# Antibody variants against a halobacterial Pcc1-like subunit

The target was the Pcc1-like subunit of the KEOPS complex from Halobacteria. Its site was a helical surface of mixed nonpolar and polar residues, and the binder was an antibody Fv. No structure or binding outcome was measured; all came from computational prediction.

Target sequence: MSRPHAATLVFEYADERAARLVAGSVEQEIDDIEGDRSRAVLSRSGETVELRVEADDLVALRAGVNTWLSLVEVAESVAEV

Starting design: VH: QVQLQESGPGLVKPSETLSLTCTVSGFSINNRIWHWVRQAPGKGLEWLGVIMVEGLTNYNTPFTSRLTISVDTSKNQFSLKLSSVTAADTAVYYCARGKIGALEHWGQGTLVTVSS VL: EIVLTQSPDFQSVTPKEKVTITCRASQSVNNILHWYQQKPDQSPKLLIKHATTLESGIPSRFSGSGSGTDFTLTINSLEAEDAATYYCQQSKSLPWTFGQGTKLEIK

The two are predicted to dock like this:
């Protein structure tokens, strides 16, 4: 089996509270977005949120990255960060 | 399997508070993203607001002073309160669940009439 | 606030024809644009998310295209059950907004 295609998205915030709010919002959507062609793993360390997107092919990877970027933007907007 | 159901009074007097509850079945409400949307008779859809993790809320601009959205995790419910209602607030009110603002699951809707 | 303007407001259509509905945003919403179908006395139903992604369980005759400010919903071979009002919705920027709707009726 060839290795999946992957991208790591890194988001840095002004403080730990901002990172926690964004990570918490995004984390709850992971189970609902997961599919056969792509998946995501979320982690937070301090002020940094990291989102690793893995996909079956580059088209799926681009679509997954765009979806997760959109979700993060929504989370940031609602949290006013 | 996921069901959302709105409940509350169908008739509210002007100047009073409209209060609705959305009961979620088949899915845990905790730390998820929940919306209220309304539709005046014969009109289009209007997004009212959202509640997210840790009780974070965001309300559409015209409603920031009148709208409160809250969650009760013990009852698996979230609620809408809209104060100082007028006839302009007569609408079908929908609760909804979404990803990234796309509203995937909708309740049946409940008509609330503001009667002067 | 981002305004979404749909065209046409109303269209009378014949089964098996191709139908195109457009949505124009007053400023870029990237691909964060969604389409809904609402039949009389029913709740809206999500058809397409992120401009092009067909929601699970939606017939393949529905498709979406566009990015930025100009978006299109296409029904390739209209069926009678597709008579409904269609809405676009953006969730790029708060407040989230809907287009005014496009009503399709069967001739």

Binder residues are marked HC (heavy chain) or LC (light chain) and numbered sequentially along each chain. At the start, HC Ile100 and LC Trp96 lay against target Val74, HC Met52 against target Val78, and LC Leu94 against target Ser77 and Val78. HC Leu56 met target Leu21 and Ala79, while HC Glu54 touched target Leu21 and formed a salt bridge with target Arg20. HC Lys99 contacted target Asp32, and LC Ile32 target Ser70.

## The heavy-chain loops and their light-chain neighbors

Variant 1 changed HC threonine 57 to phenylalanine and HC arginine 97 to histidine, and predicted affinity fell sharply. The threonine had only grazed target Val78, and the arginine had no stable contact. The complex could no longer be modelled reliably, which these sparse contacts did not explain.

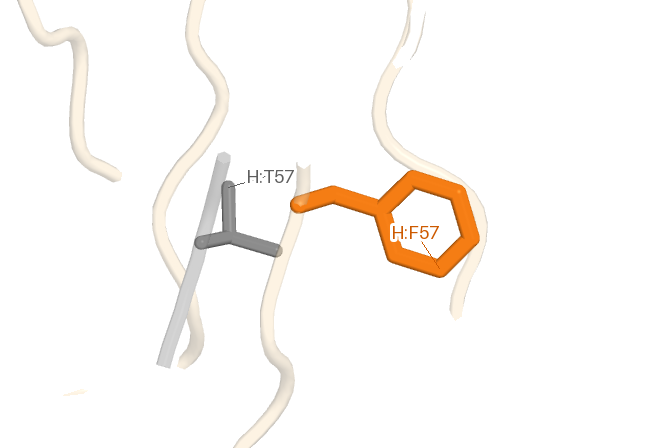
HC threonine 57 to phenylalanine, with the old side chain gray and the new orange; target residues, blue in other close-ups, are too distant to appear. The close-ups each come from a single predicted structure, whose polar contacts are dashed; some don't hold up in repeat predictions, and the text doesn't count them.

Variant 2, with HC asparagine 31 to leucine and HC isoleucine 100 to tyrosine, was predicted to bind much worse. The asparagine had brushed target Gln28 and the isoleucine had rested on target Val74, but the variant had no dependable pose. Tyrosine may have fitted poorly in a space suited to a branched aliphatic group.

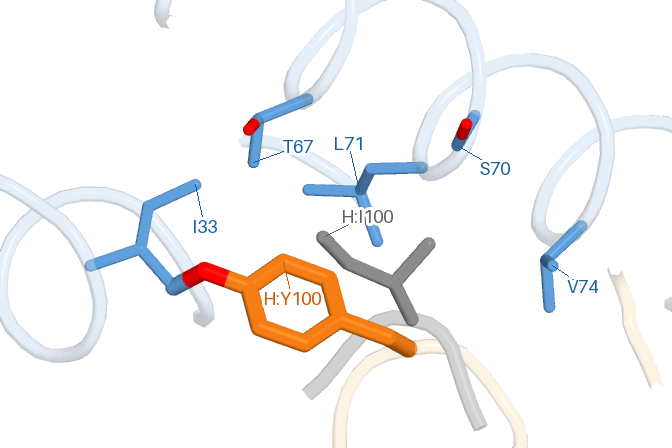
HC isoleucine 100 to tyrosine, near target Ile33, Leu71 and Val74.

In variant 3, HC glycine 98 to tyrosine and HC lysine 99 to glutamine sent computed binding far down. The model could not place the antibody with confidence. Lost positive charge beside target Asp32 was one possible cause; another was a bulky ring replacing a glycine that had no stable contact but might have shaped the loop.

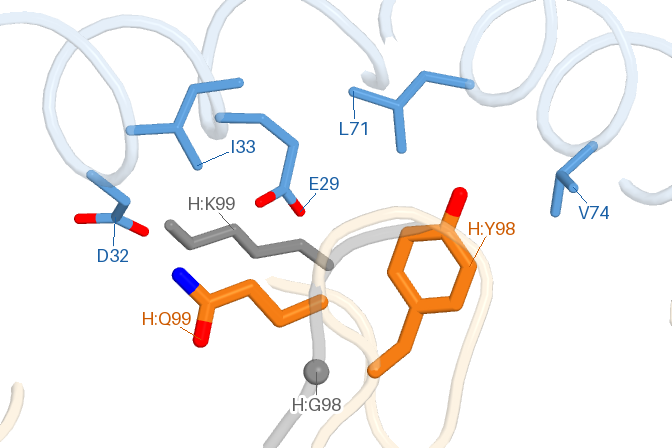
HC glycine 98 to tyrosine and lysine 99 to glutamine, near target Glu29, Asp32 and Ile33.

Variant 4 combined HC isoleucine 100 to leucine with LC tryptophan 96 to arginine, and predicted affinity fell. Both original residues had covered target Val74, and the new pose was uncertain. A charge beside this nonpolar side chain was plausibly costly.

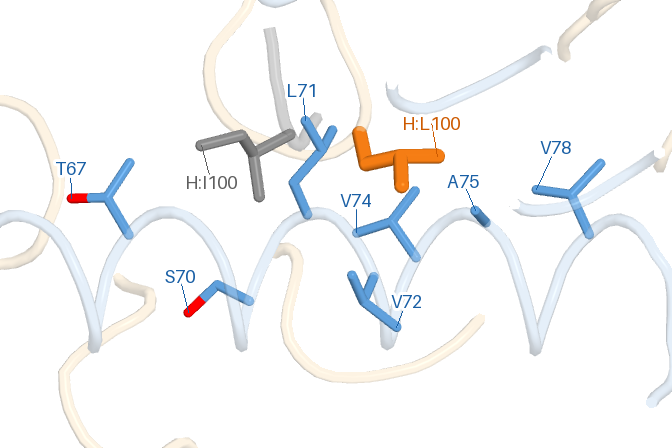
HC isoleucine 100 to leucine, overlaid on the parent's pose near target Leu71, Val74 and Val78.

With HC asparagine 58 to tyrosine and HC lysine 99 to arginine, variant 5 left computed binding about level. The tyrosine settled against target Val78, which the asparagine had only skimmed. The arginine turned the lysine's contact with target Asp32 into a salt bridge, touched target Glu29 and hydrogen-bonded to the backbone of target Gln28. These extra contacts brought no evident gain, and the starting design remained the parent.

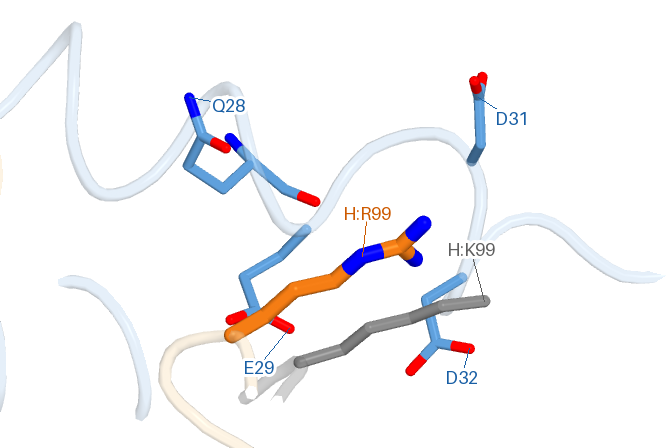
HC lysine 99 to arginine near target Gln28, Glu29 and Asp32, with the parent overlaid on the new pose.

Variant 6 carried HC isoleucine 100 to serine and LC histidine 50 to asparagine and was predicted to bind far worse. No reliable pose emerged. The histidine had lacked a stable contact, so lost nonpolar cover on target Val74 seemed the likelier cause.

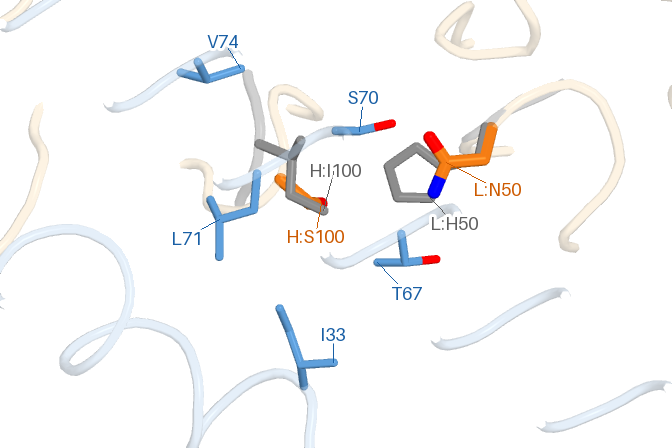
HC isoleucine 100 to serine and LC histidine 50 to asparagine, overlaid on the parent's pose near target Thr67 and Val74.

For variant 7, HC methionine 52 to serine and HC valine 53 to alanine, computed binding went down. The methionine had leaned on target Val78, and the valine had lightly touched target Leu21, Ser25 and Gln28. Shortening both probably removed useful nonpolar surface, although the new pose was too uncertain to confirm it.

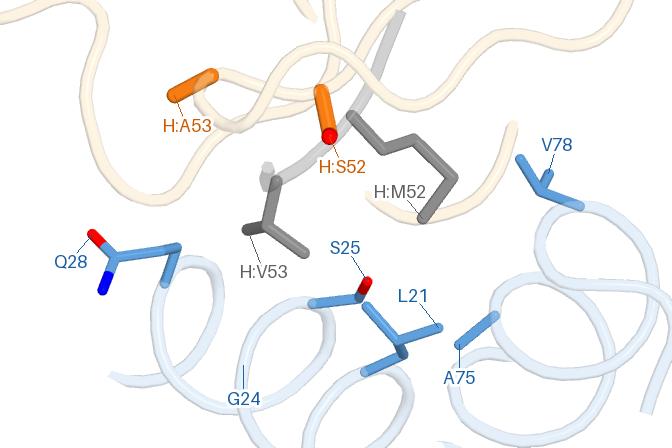
HC methionine 52 to serine and valine 53 to alanine, overlaid on the parent's pose near target Leu21, Ser25 and Val78.

Variant 8 changed HC glycine 98 to leucine and HC isoleucine 100 to valine, and was predicted to bind worse. Its placement was unresolved. Valine may have reached target Val74 less well than isoleucine, or leucine may have crowded the loop.

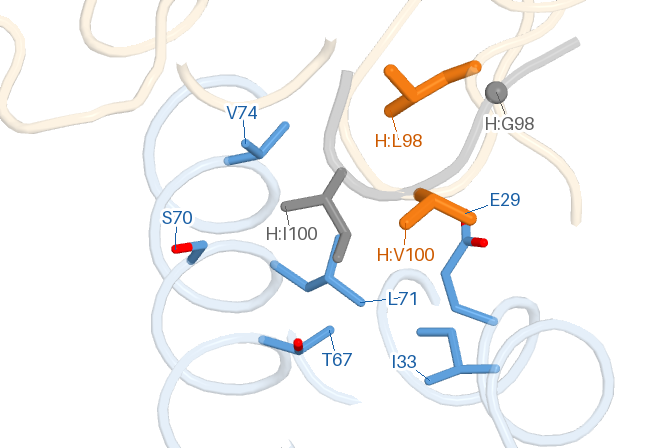
HC glycine 98 to leucine and isoleucine 100 to valine, near target Glu29, Leu71 and Val74.

Variant 9 paired HC lysine 99 to arginine with LC leucine 94 to isoleucine, and predicted affinity hardly moved. The arginine formed salt bridges with target Asp31 and Asp32. The isoleucine kept target Val78 but not Ser77, and LC Trp96 lost target Val74. Gains and losses may have cancelled, and neither change was kept.

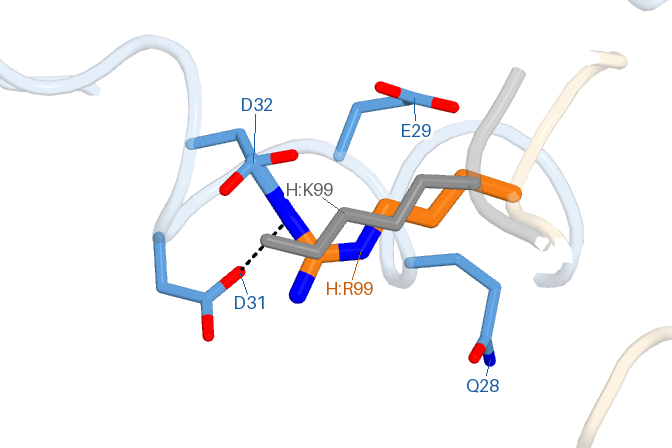
HC lysine 99 to arginine near target Asp31 and Asp32, with the parent overlaid on the new pose.

## The target surfaces around Ser25 and Ser70

Variant 10 changed HC valine 53 to histidine and HC glycine 101 to leucine, and predicted affinity rose. The histidine lay against target Gly24 and Ser25, where valine had made only glancing contact. The leucine covered target Ser70, Leu71 and Val74 from a position that had held no stable contact. HC Ile100 also gained target Trp68, while LC Leu94 and Trp96 loosened from the target. Added burial probably outweighed those losses, though neither change was isolated. This variant became the parent.

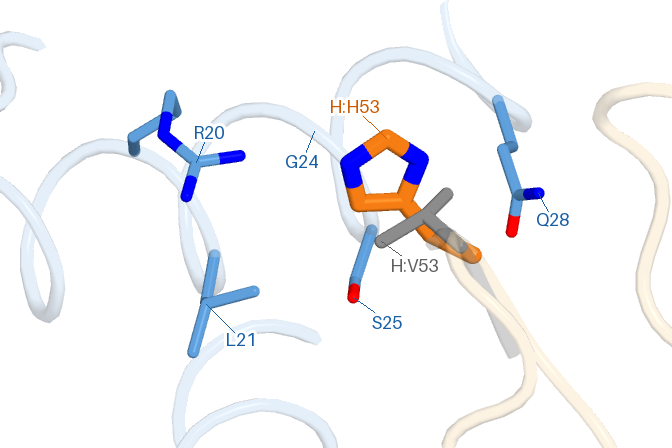
HC valine 53 to histidine, near target Leu21, Gly24 and Ser25.

In variant 11, HC arginine 32 to proline and HC leucine 101 to phenylalanine brought computed binding down. Proline removed the parent's salt bridge to target Asp32. In a shifted pose, phenylalanine kept target Leu71 and Val74 but exchanged Ser70 for Glu29, and HC Ile100 lost target Trp68. The ring may have been too broad for the space leucine filled.

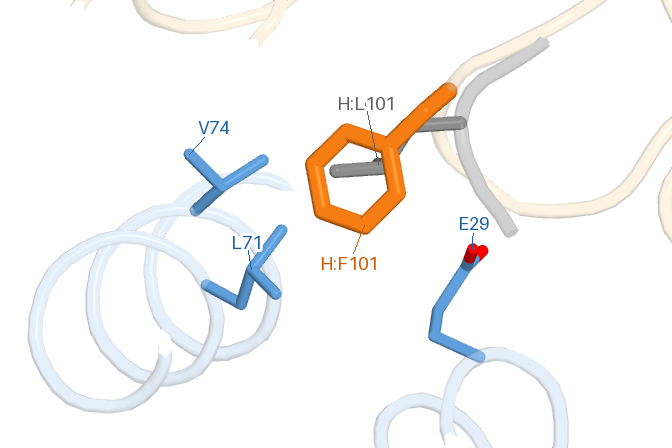
HC leucine 101 to phenylalanine near target Glu29, Leu71 and Val74, with the parent overlaid on the new pose.

Variant 12, with LC asparagine 30 to leucine and LC histidine 50 to threonine, was predicted to bind worse. The old residues had met target Asn66 and Thr67, respectively; the leucine only grazed target Ser70, and the threonine made no lasting contact. The pose moved and HC Arg32 lost its salt bridge, suggesting that this light-chain edge helped orient the antibody.

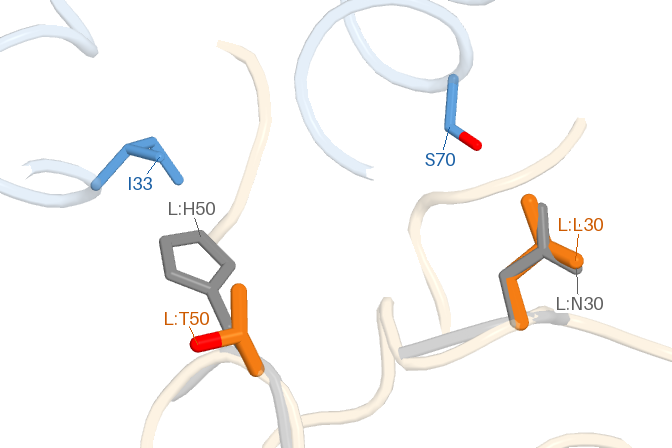
LC asparagine 30 to leucine and histidine 50 to threonine near target Ile33 and Ser70, with the parent overlaid on the new pose.

## The charged rim and target Val74

Variant 13 introduced HC glutamate 54 to glycine and LC tryptophan 96 to phenylalanine, and computed binding went up. The salt bridge to target Arg20 disappeared, but HC Leu56 gained contact with target Leu21. The smaller phenylalanine sat against target Val74, which the parent's tryptophan had scarcely reached. Closer nonpolar packing may have been worth more than the ion pair. Both changes were carried forward.

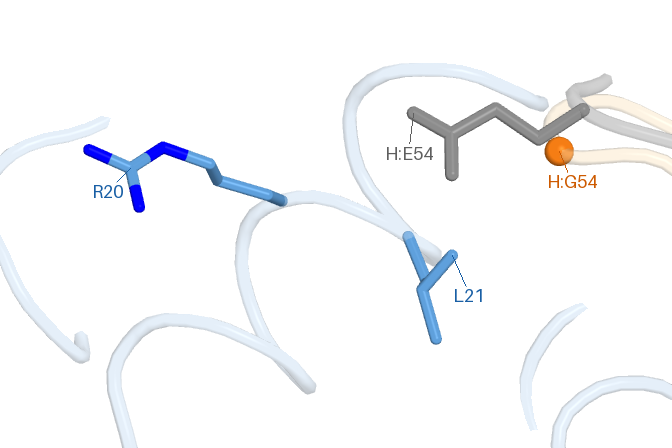
HC glutamate 54 to glycine, near target Arg20 and Leu21.

After HC arginine 32 to glycine and HC glutamate 104 to alanine, variant 14 was predicted to bind about as well as its parent. Glycine gave up a salt bridge to target Asp32 and a hydrogen bond to target Gln28, while HC position 104 had no stable contact in either form. A new hydrogen bond from the HC Asn30 backbone to target Gln28 may have compensated. The parent was retained.

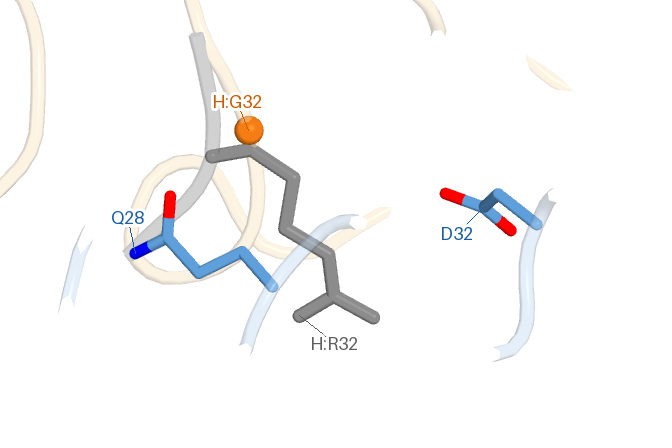
HC arginine 32 to glycine, near target Gln28 and Asp32.

Variant 15 changed HC leucine 101 to phenylalanine and LC phenylalanine 96 to tyrosine, and predicted affinity fell steeply. Both parent residues had touched target Val74, and no trustworthy pose remained. Extra bulk and a polar hydroxyl probably suited this nonpolar patch poorly.

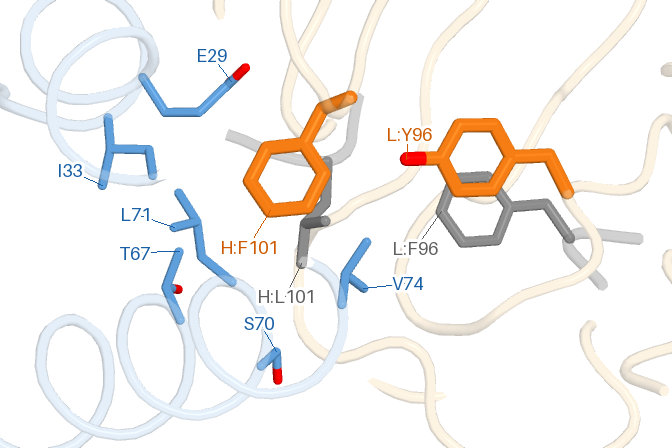
HC leucine 101 to phenylalanine and LC phenylalanine 96 to tyrosine, near target Ser70, Leu71 and Val74.

## The base of CDR-H3 and the neighboring loops

Variant 16, carrying HC glycine 98 to serine and HC leucine 103 to phenylalanine, was predicted to bind better. The contacts did not explain why: HC position 98 still only brushed target Glu29, and HC position 103 still had no stable contact. Hydrogen bonds from HC Arg32 to target Gln28 and from LC Asn31 to target Thr67 were even lost. The pair may have steadied the loop from within, and this variant became the parent.

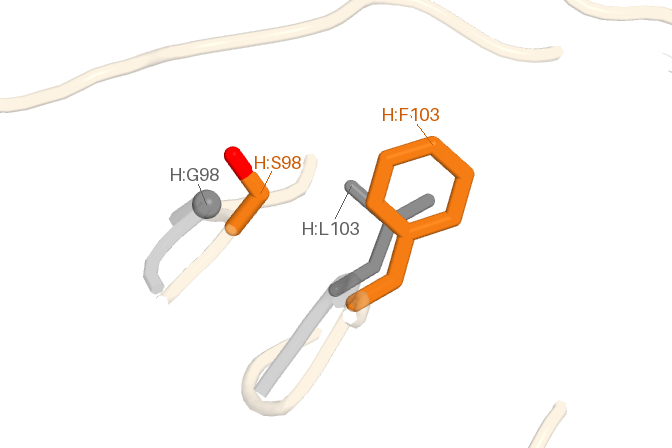
HC glycine 98 to serine and leucine 103 to phenylalanine, with no target residue near enough to show.

With HC arginine 32 to serine and HC arginine 97 to asparagine in variant 17, computed binding went down. Both arginines had formed salt bridges with target Asp32. The serine's backbone instead hydrogen-bonded to target Gln28, and the asparagine found no stable partner. Since variant 14 had tolerated losing HC Arg32, the cost probably lay in losing HC Arg97 or both charges together.

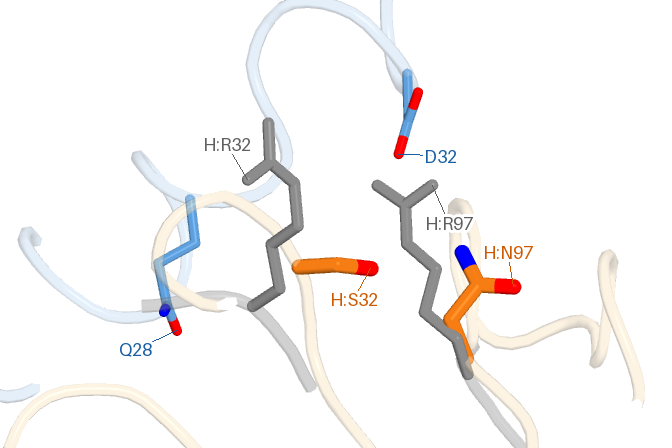
HC arginine 32 to serine and arginine 97 to asparagine, near target Gln28 and Asp32.

Variant 18 changed HC histidine 53 to phenylalanine and HC threonine 57 to tryptophan, and predicted affinity fell. Phenylalanine kept the histidine's contacts with target Leu21, Gly24 and Ser25, and tryptophan, like threonine, only skimmed target Val78. LC Asn31 lost a hydrogen bond to the backbone of target Ala63, but the local contacts offered no explanation.

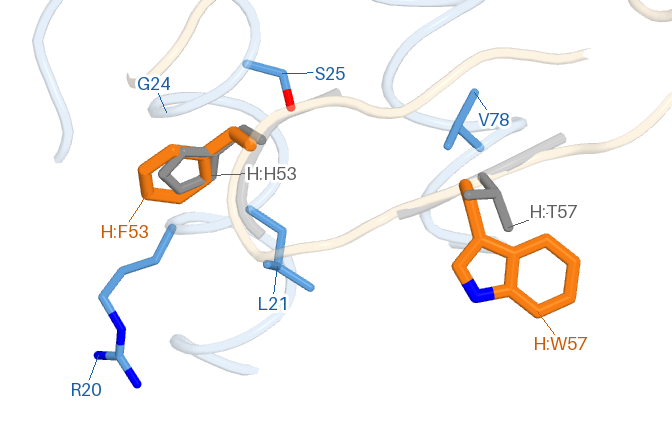
HC histidine 53 to phenylalanine and threonine 57 to tryptophan, near target Leu21, Ser25 and Val78.

## The whole interface

Variant 16 was the best design and was predicted to bind far better than the start. It had accumulated HC His53, Gly54, Ser98, Leu101 and Phe103, together with LC Phe96.

Final design: VH: QVQLQESGPGLVKPSETLSLTCTVSGFSINNRIWHWVRQAPGKGLEWLGVIMHGGLTNYNTPFTSRLTISVDTSKNQFSLKLSSVTAADTAVYYCARSKILAFEHWGQGTLVTVSS VL: EIVLTQSPDFQSVTPKEKVTITCRASQSVNNILHWYQQKPDQSPKLLIKHATTLESGIPSRFSGSGSGTDFTLTINSLEAEDAATYYCQQSKSLPFTFGQGTKLEIK

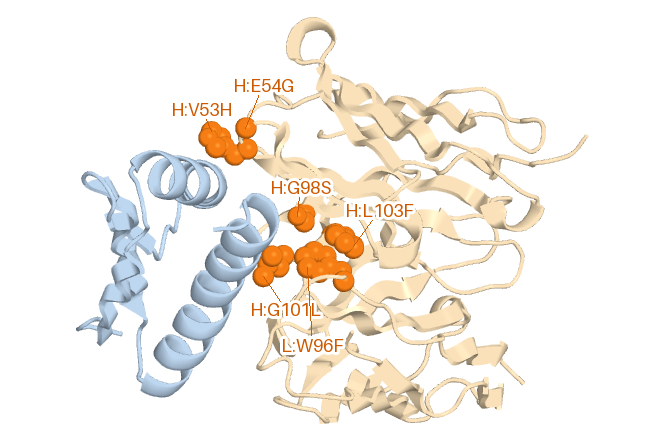
The final complex, with the target pale blue, the binder pale orange and side chains that differ from the start as orange spheres.

The predictions favored closely fitted nonpolar side chains at the center: HC Leu101 on target Leu71 and Val74, LC Phe96 on target Val74, and HC Ile100 on target Trp68, with its backbone hydrogen-bonded to target Glu29. HC Met52 and Leu56 extended this cover to target Val78 and Leu21, and the ring of HC His53 lay over target Gly24 and Ser25. At the edges, they favored positive charge near target Asp32, from HC Arg32, Arg97 and Lys99, and retention of the polar LC Asn30, Asn31 and His50. The salt bridge to target Arg20 appeared dispensable, and extra ones from arginine at HC 99 brought no net gain.

Because every variant held two changes, single-residue preferences remained inferences. Within that limit, the predictions favored keeping HC Ile100 and Met52 and a small residue at HC 98. They argued against phenylalanine at HC 101, arginine or tyrosine at LC 96, large aromatics at HC 57, and removing both arginines beside target Asp32.